Biochemist: The target is a DUF1508 domain-containing protein from an unclassified Apibacter: MKHSANKKKFYFEIHTDEAELTDLNYRFYFDLIDEKGKILLKSWQFTNKTNCRNGIKTVIRNSKNEDRFEVEKIYDQKWMVRMKTVNSKTIAIIPKEFDTEEEAKNFIEDLKSLTLETPVVDNTKIKN

The starting nanobody, numbered sequentially along its chain, is: QVQLVESGGGLVQPGGSLRLSCAASGSDFSFSNHGWYRQAPGKQRELVAHINFYGIIHYADSVKGRFTISRDNAKNTVYLQMNSLKPEDTAVYYCNEHSFNWAGDGGPGGGSTTSWGQGTQVTVSS

Folding the sequences together gives this model.
């Protein structure tokens, strides 16, 4: 029985970098979070909240296509996963380091459950 | 161009301590992965410690409990605190950065870049 039949409950959470927070230099990013509060995927920064929300939509769209992921060997039989554009630029990184390439691919399969109905929580205090 | 400059190496007695520093420039430091590797004469380069940009840390078994990797994002610097040094820790220590080409940036495609420093010698000898 394949894992893809099981639904997973995820949500996105929008953040700003508090160490860099100013009126002139806000940096926004988002995390994908599971039911237990574990961060599954982390984006890079955006200059405004609108672009950050568009980045979430891009992650959802690309999550359906295995070709938009890079599974890279890093060290000591460890693997990392990043989500990429067609030009191989990075959209997001999976913080987890995987013990096998197969474990990484199974994780990618779980991400196919993301949809535009996946909840988005705004954990900033900045109206934009 | 990413540049990595290691410092803090030297000669130390067994049981002593050293703190290595790696100053980075030309990179998106806060959103890159960093590591310390070492190479003793006649041996392969091996991972010592690694910290990804999310903060997940890994140590080689041979250094667990003795070495601590850390970062200061404000100074674009990664550190290796080495305590309880042993003669087998003698090696050239290299700083490493794995950078990503993020979609929000301009310029040509390409997924990631790995950069190395020139290394700093650590010698543990009585």
């Amino acid at each position: 029985m394949k894992h893809s039949a099981n639904k997973k409950k995820f949500y996105f959470e929008i953040h700003t970098d508090e160490a860099e927070l100013t009126d002139l230099n806000y940096r926004f990013y988002f995390d994908l979070i599971d039911e237990k509060g574990k961060i599954l995927l982390k984006s890079w920064q955006f200059t405004n909240k609108t672009n950050c929300r568009n980045g979430i939509k891009t992650v959802i769209r690309n999550s359906k296509n295995e070709d938009r992921f890079e599974v890279e060997k890093i060290y000591d039989q460890k693997w990392m996963v990043r989500m990429k554009t067609v030009n191989s630029k990075t959209i997001a990184i999976i913080p987890k380091e995987f013990d096998t390439e197969e474990e990484a691919k199974n994780f990618i399969e779980d991400l196919k459950s993301l949809t535009l109905e996946t909840p988005v929580v705004d954990n900033t205090k900045i109206k934009n | 161009q990413v540049q990595l400059v290691e410092s803090g190496g030297g000669l130390v007695q067994p049981g002593g301590s050293l703190r290595l520093s790696c100053a980075a420039s030309g990179s998106d430091f806060s959103f890159s992965n960093h590591g310390w590797y070492r190479q003793a004469p006649g041996k392969q380069r091996e991972l010592v410690a690694h910290i990804n940009f999310y903060g997940i840390i890994h140590y080689a078994d041979s250094v667990k409990g003795r070495f601590t990797i850390s970062r200061d994002n404000a100074k674009n610097t990664v550190y290796l605190q080495m305590n309880s040094l042993k003669p087998e820790d003698t090696a050239v220590y290299y700083c490493n950065e794995h950078s990503f080409n993020w979609a929000g940036d301009g310029g040509p495609g390409g997924g990631s870049t790995t950069s190395w420093g020139q290394g700093t010698q650590v010698t543990v000898s009585s």

Structural biologist: All structures and binding outcomes here are computed predictions, not measurements.

Biochemist: The first step is F31R in the binder's CDR1, where F31 rests against target W44 and Q45. Is predicted binding impaired?

Structural biologist: Not at all; it's greatly enhanced, and this becomes the working design. R31 keeps the Q45 contact, while binder A103 now meets W44. A long, polar side chain probably suits the glutamine better than phenylalanine does.

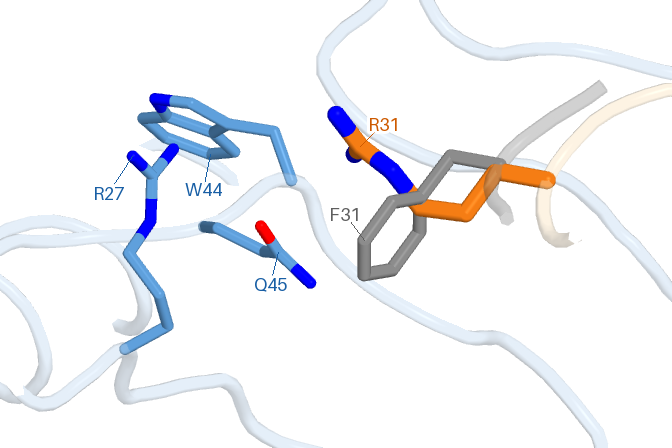
F31R beside target R27, W44 and Q45, with the old side chain gray, the new one orange and target residues blue. Only one of the repeated predictions is pictured each time, with dashes for its possible hydrogen bonds; only those that persist from model to model count as bonds in the text.

Biochemist: Next is H50F in CDR2, where H50 lies against target Y75. Should this variant bind worse than the working design?

Structural biologist: Yes, it's predicted to be worse. F50 still meets Y75, but binder N52 loses its hydrogen bond to the target's P95 backbone. The larger, nonpolar ring may nudge the loop.

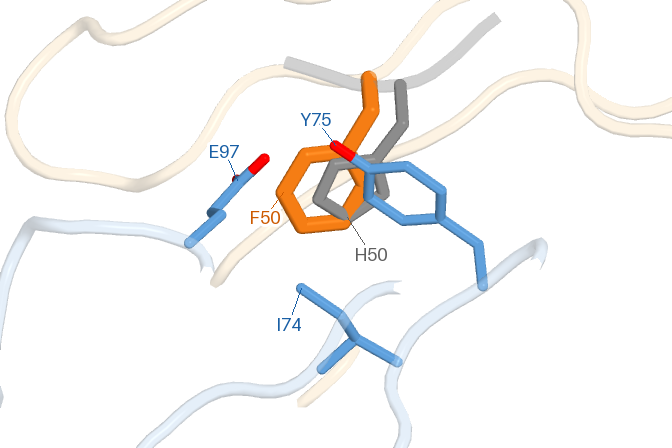
H50F with target I74, Y75 and E97.

Biochemist: Assume R31T replaces the arginine that reaches target Q45. Is binding predicted to drop?

Structural biologist: Yes, sharply. T31 makes no lasting contact, presumably because it is too short.

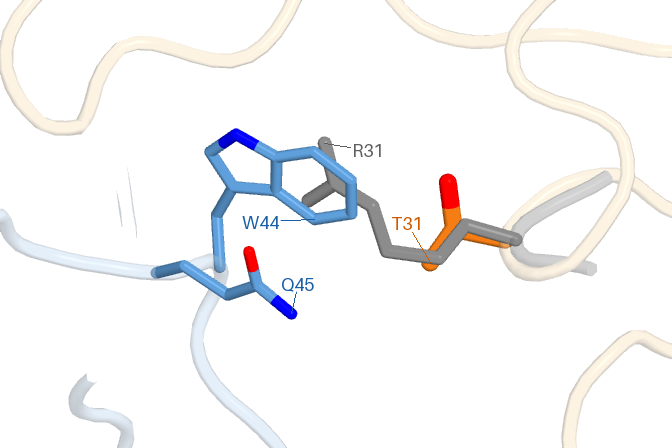
R31T with target W44 and Q45.

Biochemist: Take S30T, G110N and G111A together. S30 is clear of the target; in CDR3, G110 bonds backbone to backbone with target N87, and G111 grazes R82 and S88. Is modelled binding tighter?

Structural biologist: No, weaker. None of the new residues holds the target, and binder R31 and G107 lose their links to Q45 and K89. The loop may need glycine's flexibility, though the substitutions can't be separated.

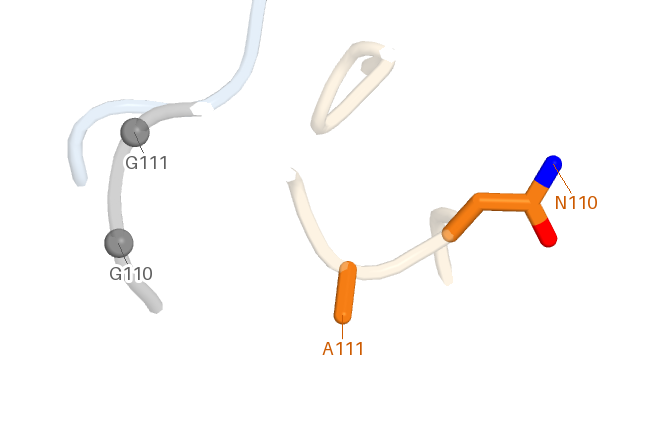
G111A and G110N, with the old binder laid onto the new pose.

Biochemist: Now G110N, again replacing the glycine bonded to target N87, comes with P108V, whose proline brushes K89. Does that reduce predicted binding?

Structural biologist: Yes, greatly. Both new residues only skim the target. Binder G111 gains a backbone bond to S88, but the N87 bond and A103's contact with W44 disappear, suggesting a less favorable loop shape.

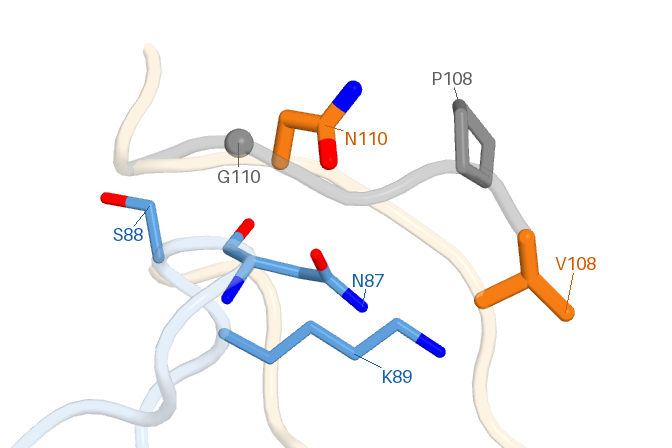
G110N and P108V with target N87, S88 and K89.

Biochemist: In CDR2, Y54 sits against target K42, I93 and P95, and I56 grazes P95 and E97. Is predicted binding impaired by Y54R with I56T?

Structural biologist: Yes, severely. R54 gives up I93 and P95 and puts a positive charge beside K42, while T56 loses touch. Repulsion and lost hydrophobic contact plausibly outweigh new hydrogen bonds from binder H98 and S112 to target E72.

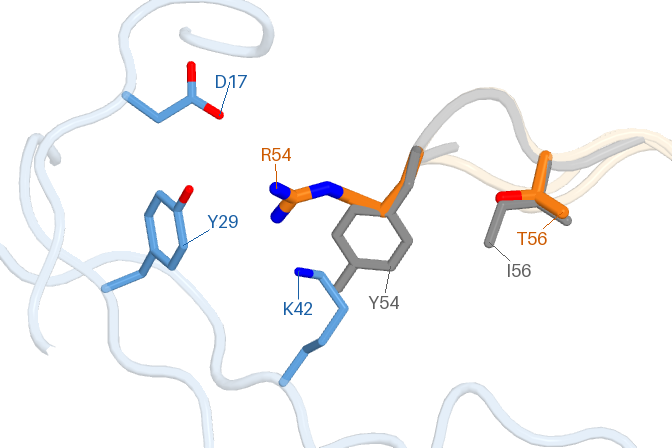
Y54R and I56T with target D17, Y29 and K42, the old binder laid onto the new pose.

Biochemist: Would R31Y, replacing the arginine against target Q45, be expected to bind worse?

Structural biologist: Yes, worse. Y31 touches Q45 and even hydrogen-bonds to it, but binder A103 loses W44. Perhaps a ring here, like the original phenylalanine, hinders that contact.

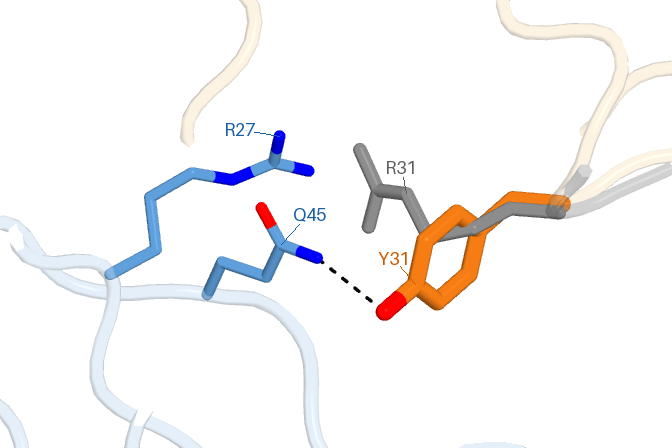
R31Y with target R27 and Q45.

Biochemist: Suppose S30D goes in alone, at a CDR1 position that doesn't hold the target. Is binding predicted to drop?

Structural biologist: Yes, it drops. D30 makes no lasting contact either, and binder W102 gains target A92, so the contacts don't explain the loss.

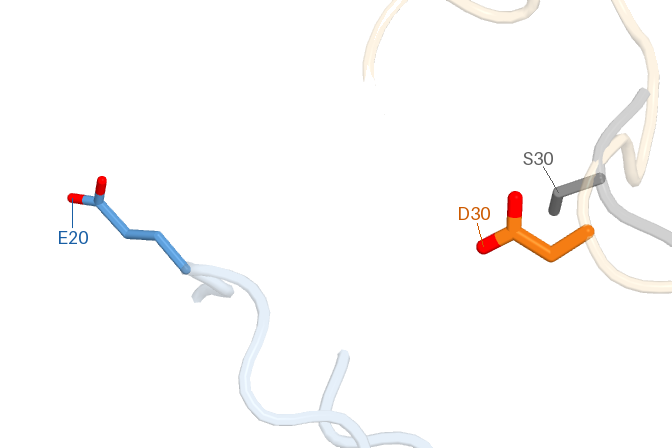
S30D with target E20.

Biochemist: Pair that same S30D with F100I in CDR3, where F100 nestles among target M80, T90 and I93. Is modelled binding tighter?

Structural biologist: No, far weaker, and the binder can't be placed reliably. S30D alone costs less, so F100I probably adds to the damage; isoleucine may not fill that hydrophobic patch.

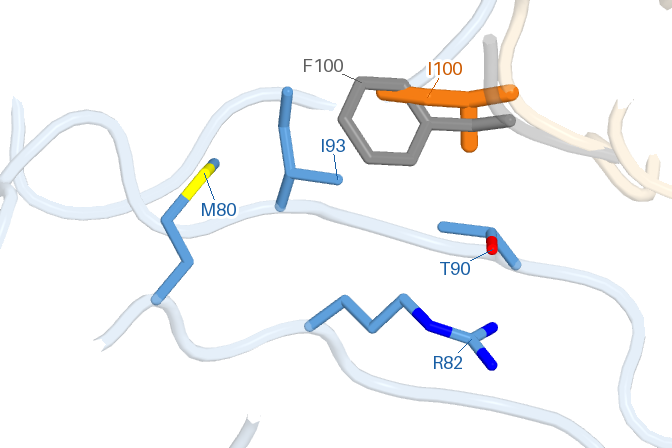
F100I with target M80, R82, T90 and I93.

Biochemist: Next are N52Q, H58L and A103T. N52 hydrogen-bonds to target E97 and the P95 backbone, H58 leans on Y75, and A103 touches W44 and pairs with T90's backbone. Do they reduce predicted binding?

Structural biologist: Yes, heavily. No dependable pose emerges, so there are no new contacts to interpret. Any of the three could be responsible.

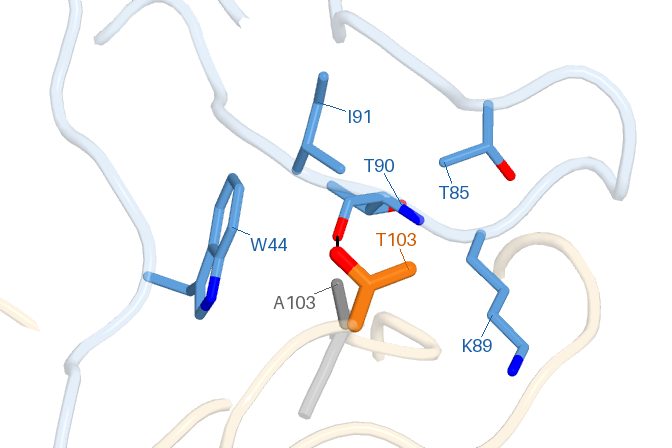
A103T with target W44, T85, K89, T90 and I91.

Biochemist: F53 contacts target I93, G104 grazes W44, and G107's backbone bonds to K89. Is predicted binding impaired by F53V, G104R and G107L?

Structural biologist: Yes, greatly. R104 lies against target Y26 and W44, but V53 and L107 lose their partners, R31 trades Q45 for W44, and A103 leaves W44. The new contacts apparently can't compensate.

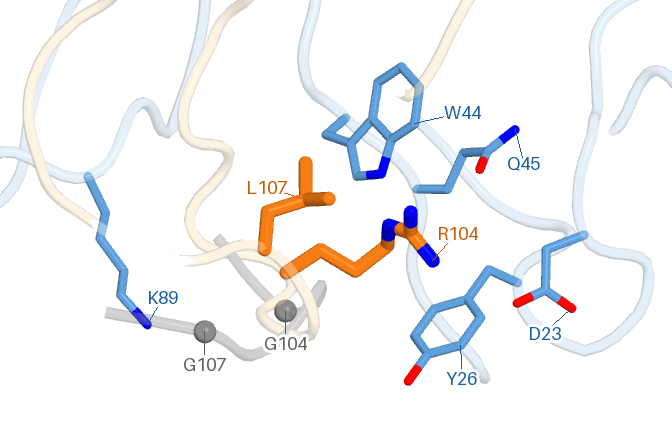
G104R and G107L with target D23, Y26, W44, Q45 and K89.

Biochemist: Should G111D, at the glycine skimming target R82 and S88, bind worse?

Structural biologist: No, it's predicted to be about the same, and it isn't kept. D111 forms a salt bridge with R82 but also approaches target E70, so attraction and repulsion may cancel.

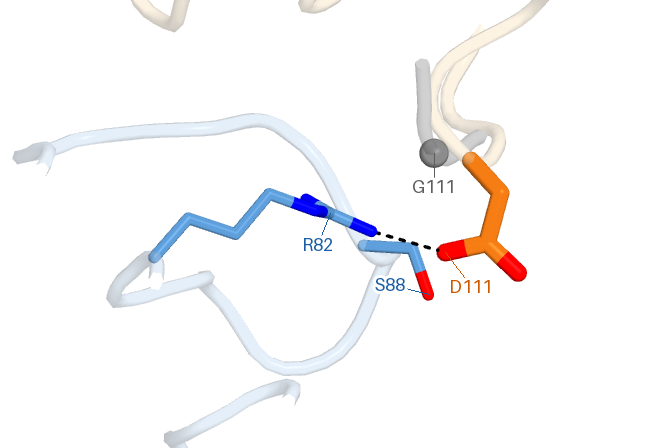
G111D with target R82 and S88.

Biochemist: Assume F53H and G109W. F53 rests on target I93, and G109 brushes N87 and K89. Is binding predicted to drop?

Structural biologist: Yes, steeply, and the pose shifts. H53 still meets I93, while W109 adds bulk with little contact. Either the more polar ring at 53 or a crowded loop could be responsible.

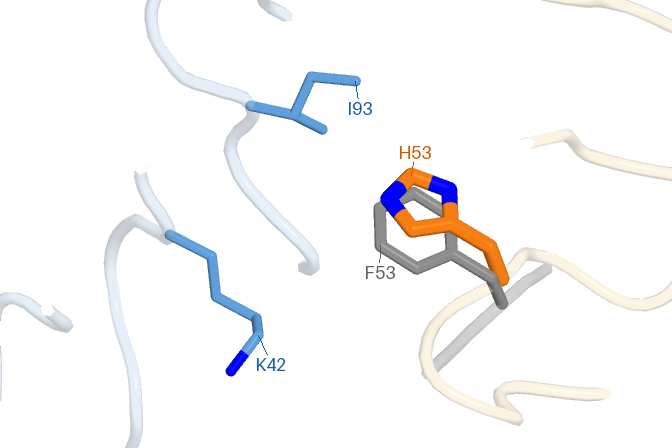
F53H with target K42 and I93.

Biochemist: Consider Y54F with P108S. Y54 contacts target K42, I93 and P95, and P108 grazes K89. Is modelled binding tighter?

Structural biologist: Yes, tighter, and both are carried forward. F54 keeps those neighbors and adds I94, binder I56 settles against E97, and S108 has no lasting contact. N52 loses its P95 bond. Dropping the hydroxyl may suit this largely nonpolar patch, though the serine could contribute too.

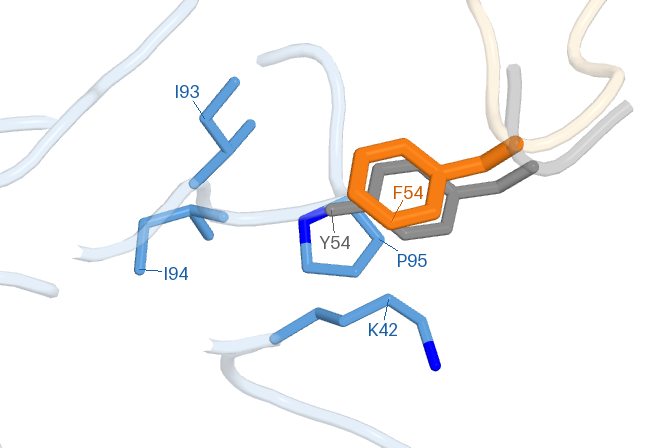
Y54F with target K42, I93, I94 and P95.

Biochemist: Now N52T, I56L and N101G. N52 hydrogen-bonds to target E97, I56 touches it, and N101 bonds to K89 and the T90 backbone. Do they reduce predicted binding?

Structural biologist: No, they increase it, and all three join the working design. T52 only brushes M80 and E97, L56 keeps E97, and G101 retains the T90 bond, which needs no side chain. F54 exchanges K42 and I93 for M80 and K96, and W102 gains A92. The loops may seat better, but no single substitution can be credited.

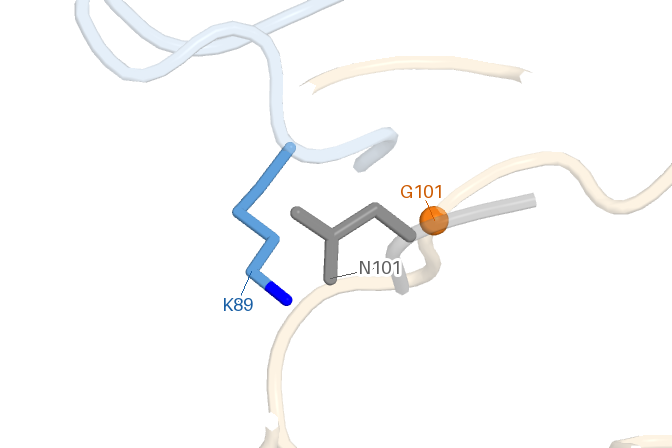
N101G with target K89.

Biochemist: G110 now only skims target N87, S88 and K89. Is predicted binding impaired by G110Q?

Structural biologist: No, it's roughly preserved, and the working design stays. Q110 skims the same residues, so glycine seems dispensable here once the N87 bond is gone.

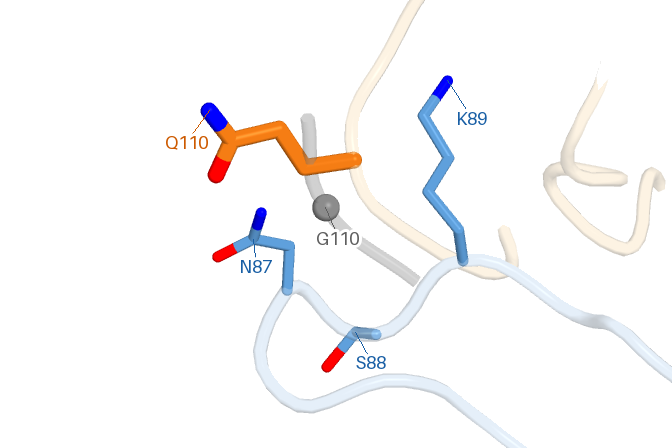
G110Q with target N87, S88 and K89.

Biochemist: N33 in CDR1 grazes target M80, G107 brushes K89, and S112 hydrogen-bonds to E72. Should N33E, G107N and S112L bind worse?

Structural biologist: Yes, far worse in the prediction, with no trustworthy pose. Leucine can't make serine's side-chain hydrogen bond, but the other substitutions may matter as much.

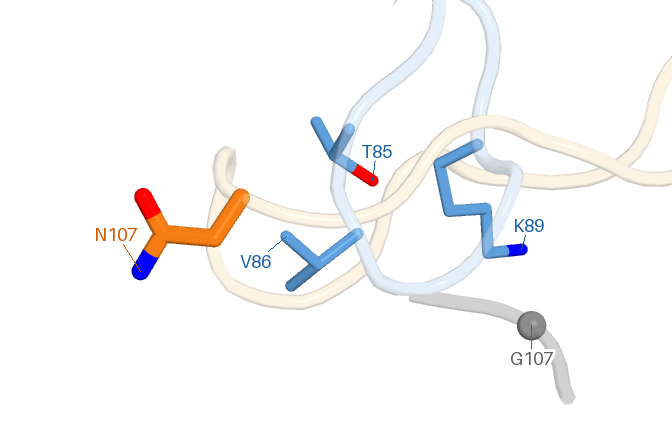
G107N with target T85, V86 and K89, the variant laid onto the earlier design's pose.

Biochemist: Which design comes out best overall?

Structural biologist: The one carrying F31R, N52T, Y54F, I56L, N101G and P108S. It is predicted to bind far better than the start, with a confidently modelled interface: QVQLVESGGGLVQPGGSLRLSCAASGSDFSRSNHGWYRQAPGKQRELVAHITFFGLIHYADSVKGRFTISRDNAKNTVYLQMNSLKPEDTAVYYCNEHSFGWAGDGGSGGGSTTSWGQGTQVTVSS

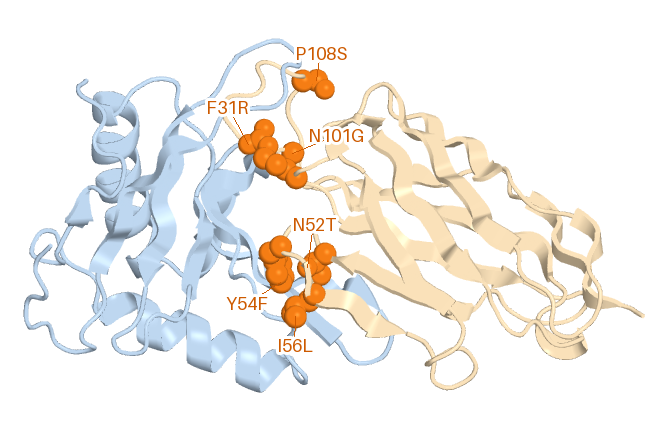
The final complex, target pale blue and binder pale orange, with side chains that differ from the start as orange spheres.

Biochemist: What does this target want from a binder?

Structural biologist: The predictions favor a CDR3 whose backbone, at 100, 101 and 103, bonds to target T90, with large aromatics alongside: F100 against M80, T90 and I93, and W102 across S43, W44, T90, A92 and I93. Small A103 meets W44, and polar H98 and S112 bond to E72.

In CDR2, they favor nonpolar side chains: F53 on target I93, F54 on M80, P95 and K96, and L56 against E97. Binder H50, H58 and framework L47 cover Y75. Arginine is the best residue tried at 31, reaching Q45.

They disfavor short or aromatic residues at 31, aspartate at 30 and phenylalanine at 50. With less certainty, since these come in combinations, they also argue against shrinking F53 or F100, placing positive charge beside target K42, and adding bulk at binder 107 to 109.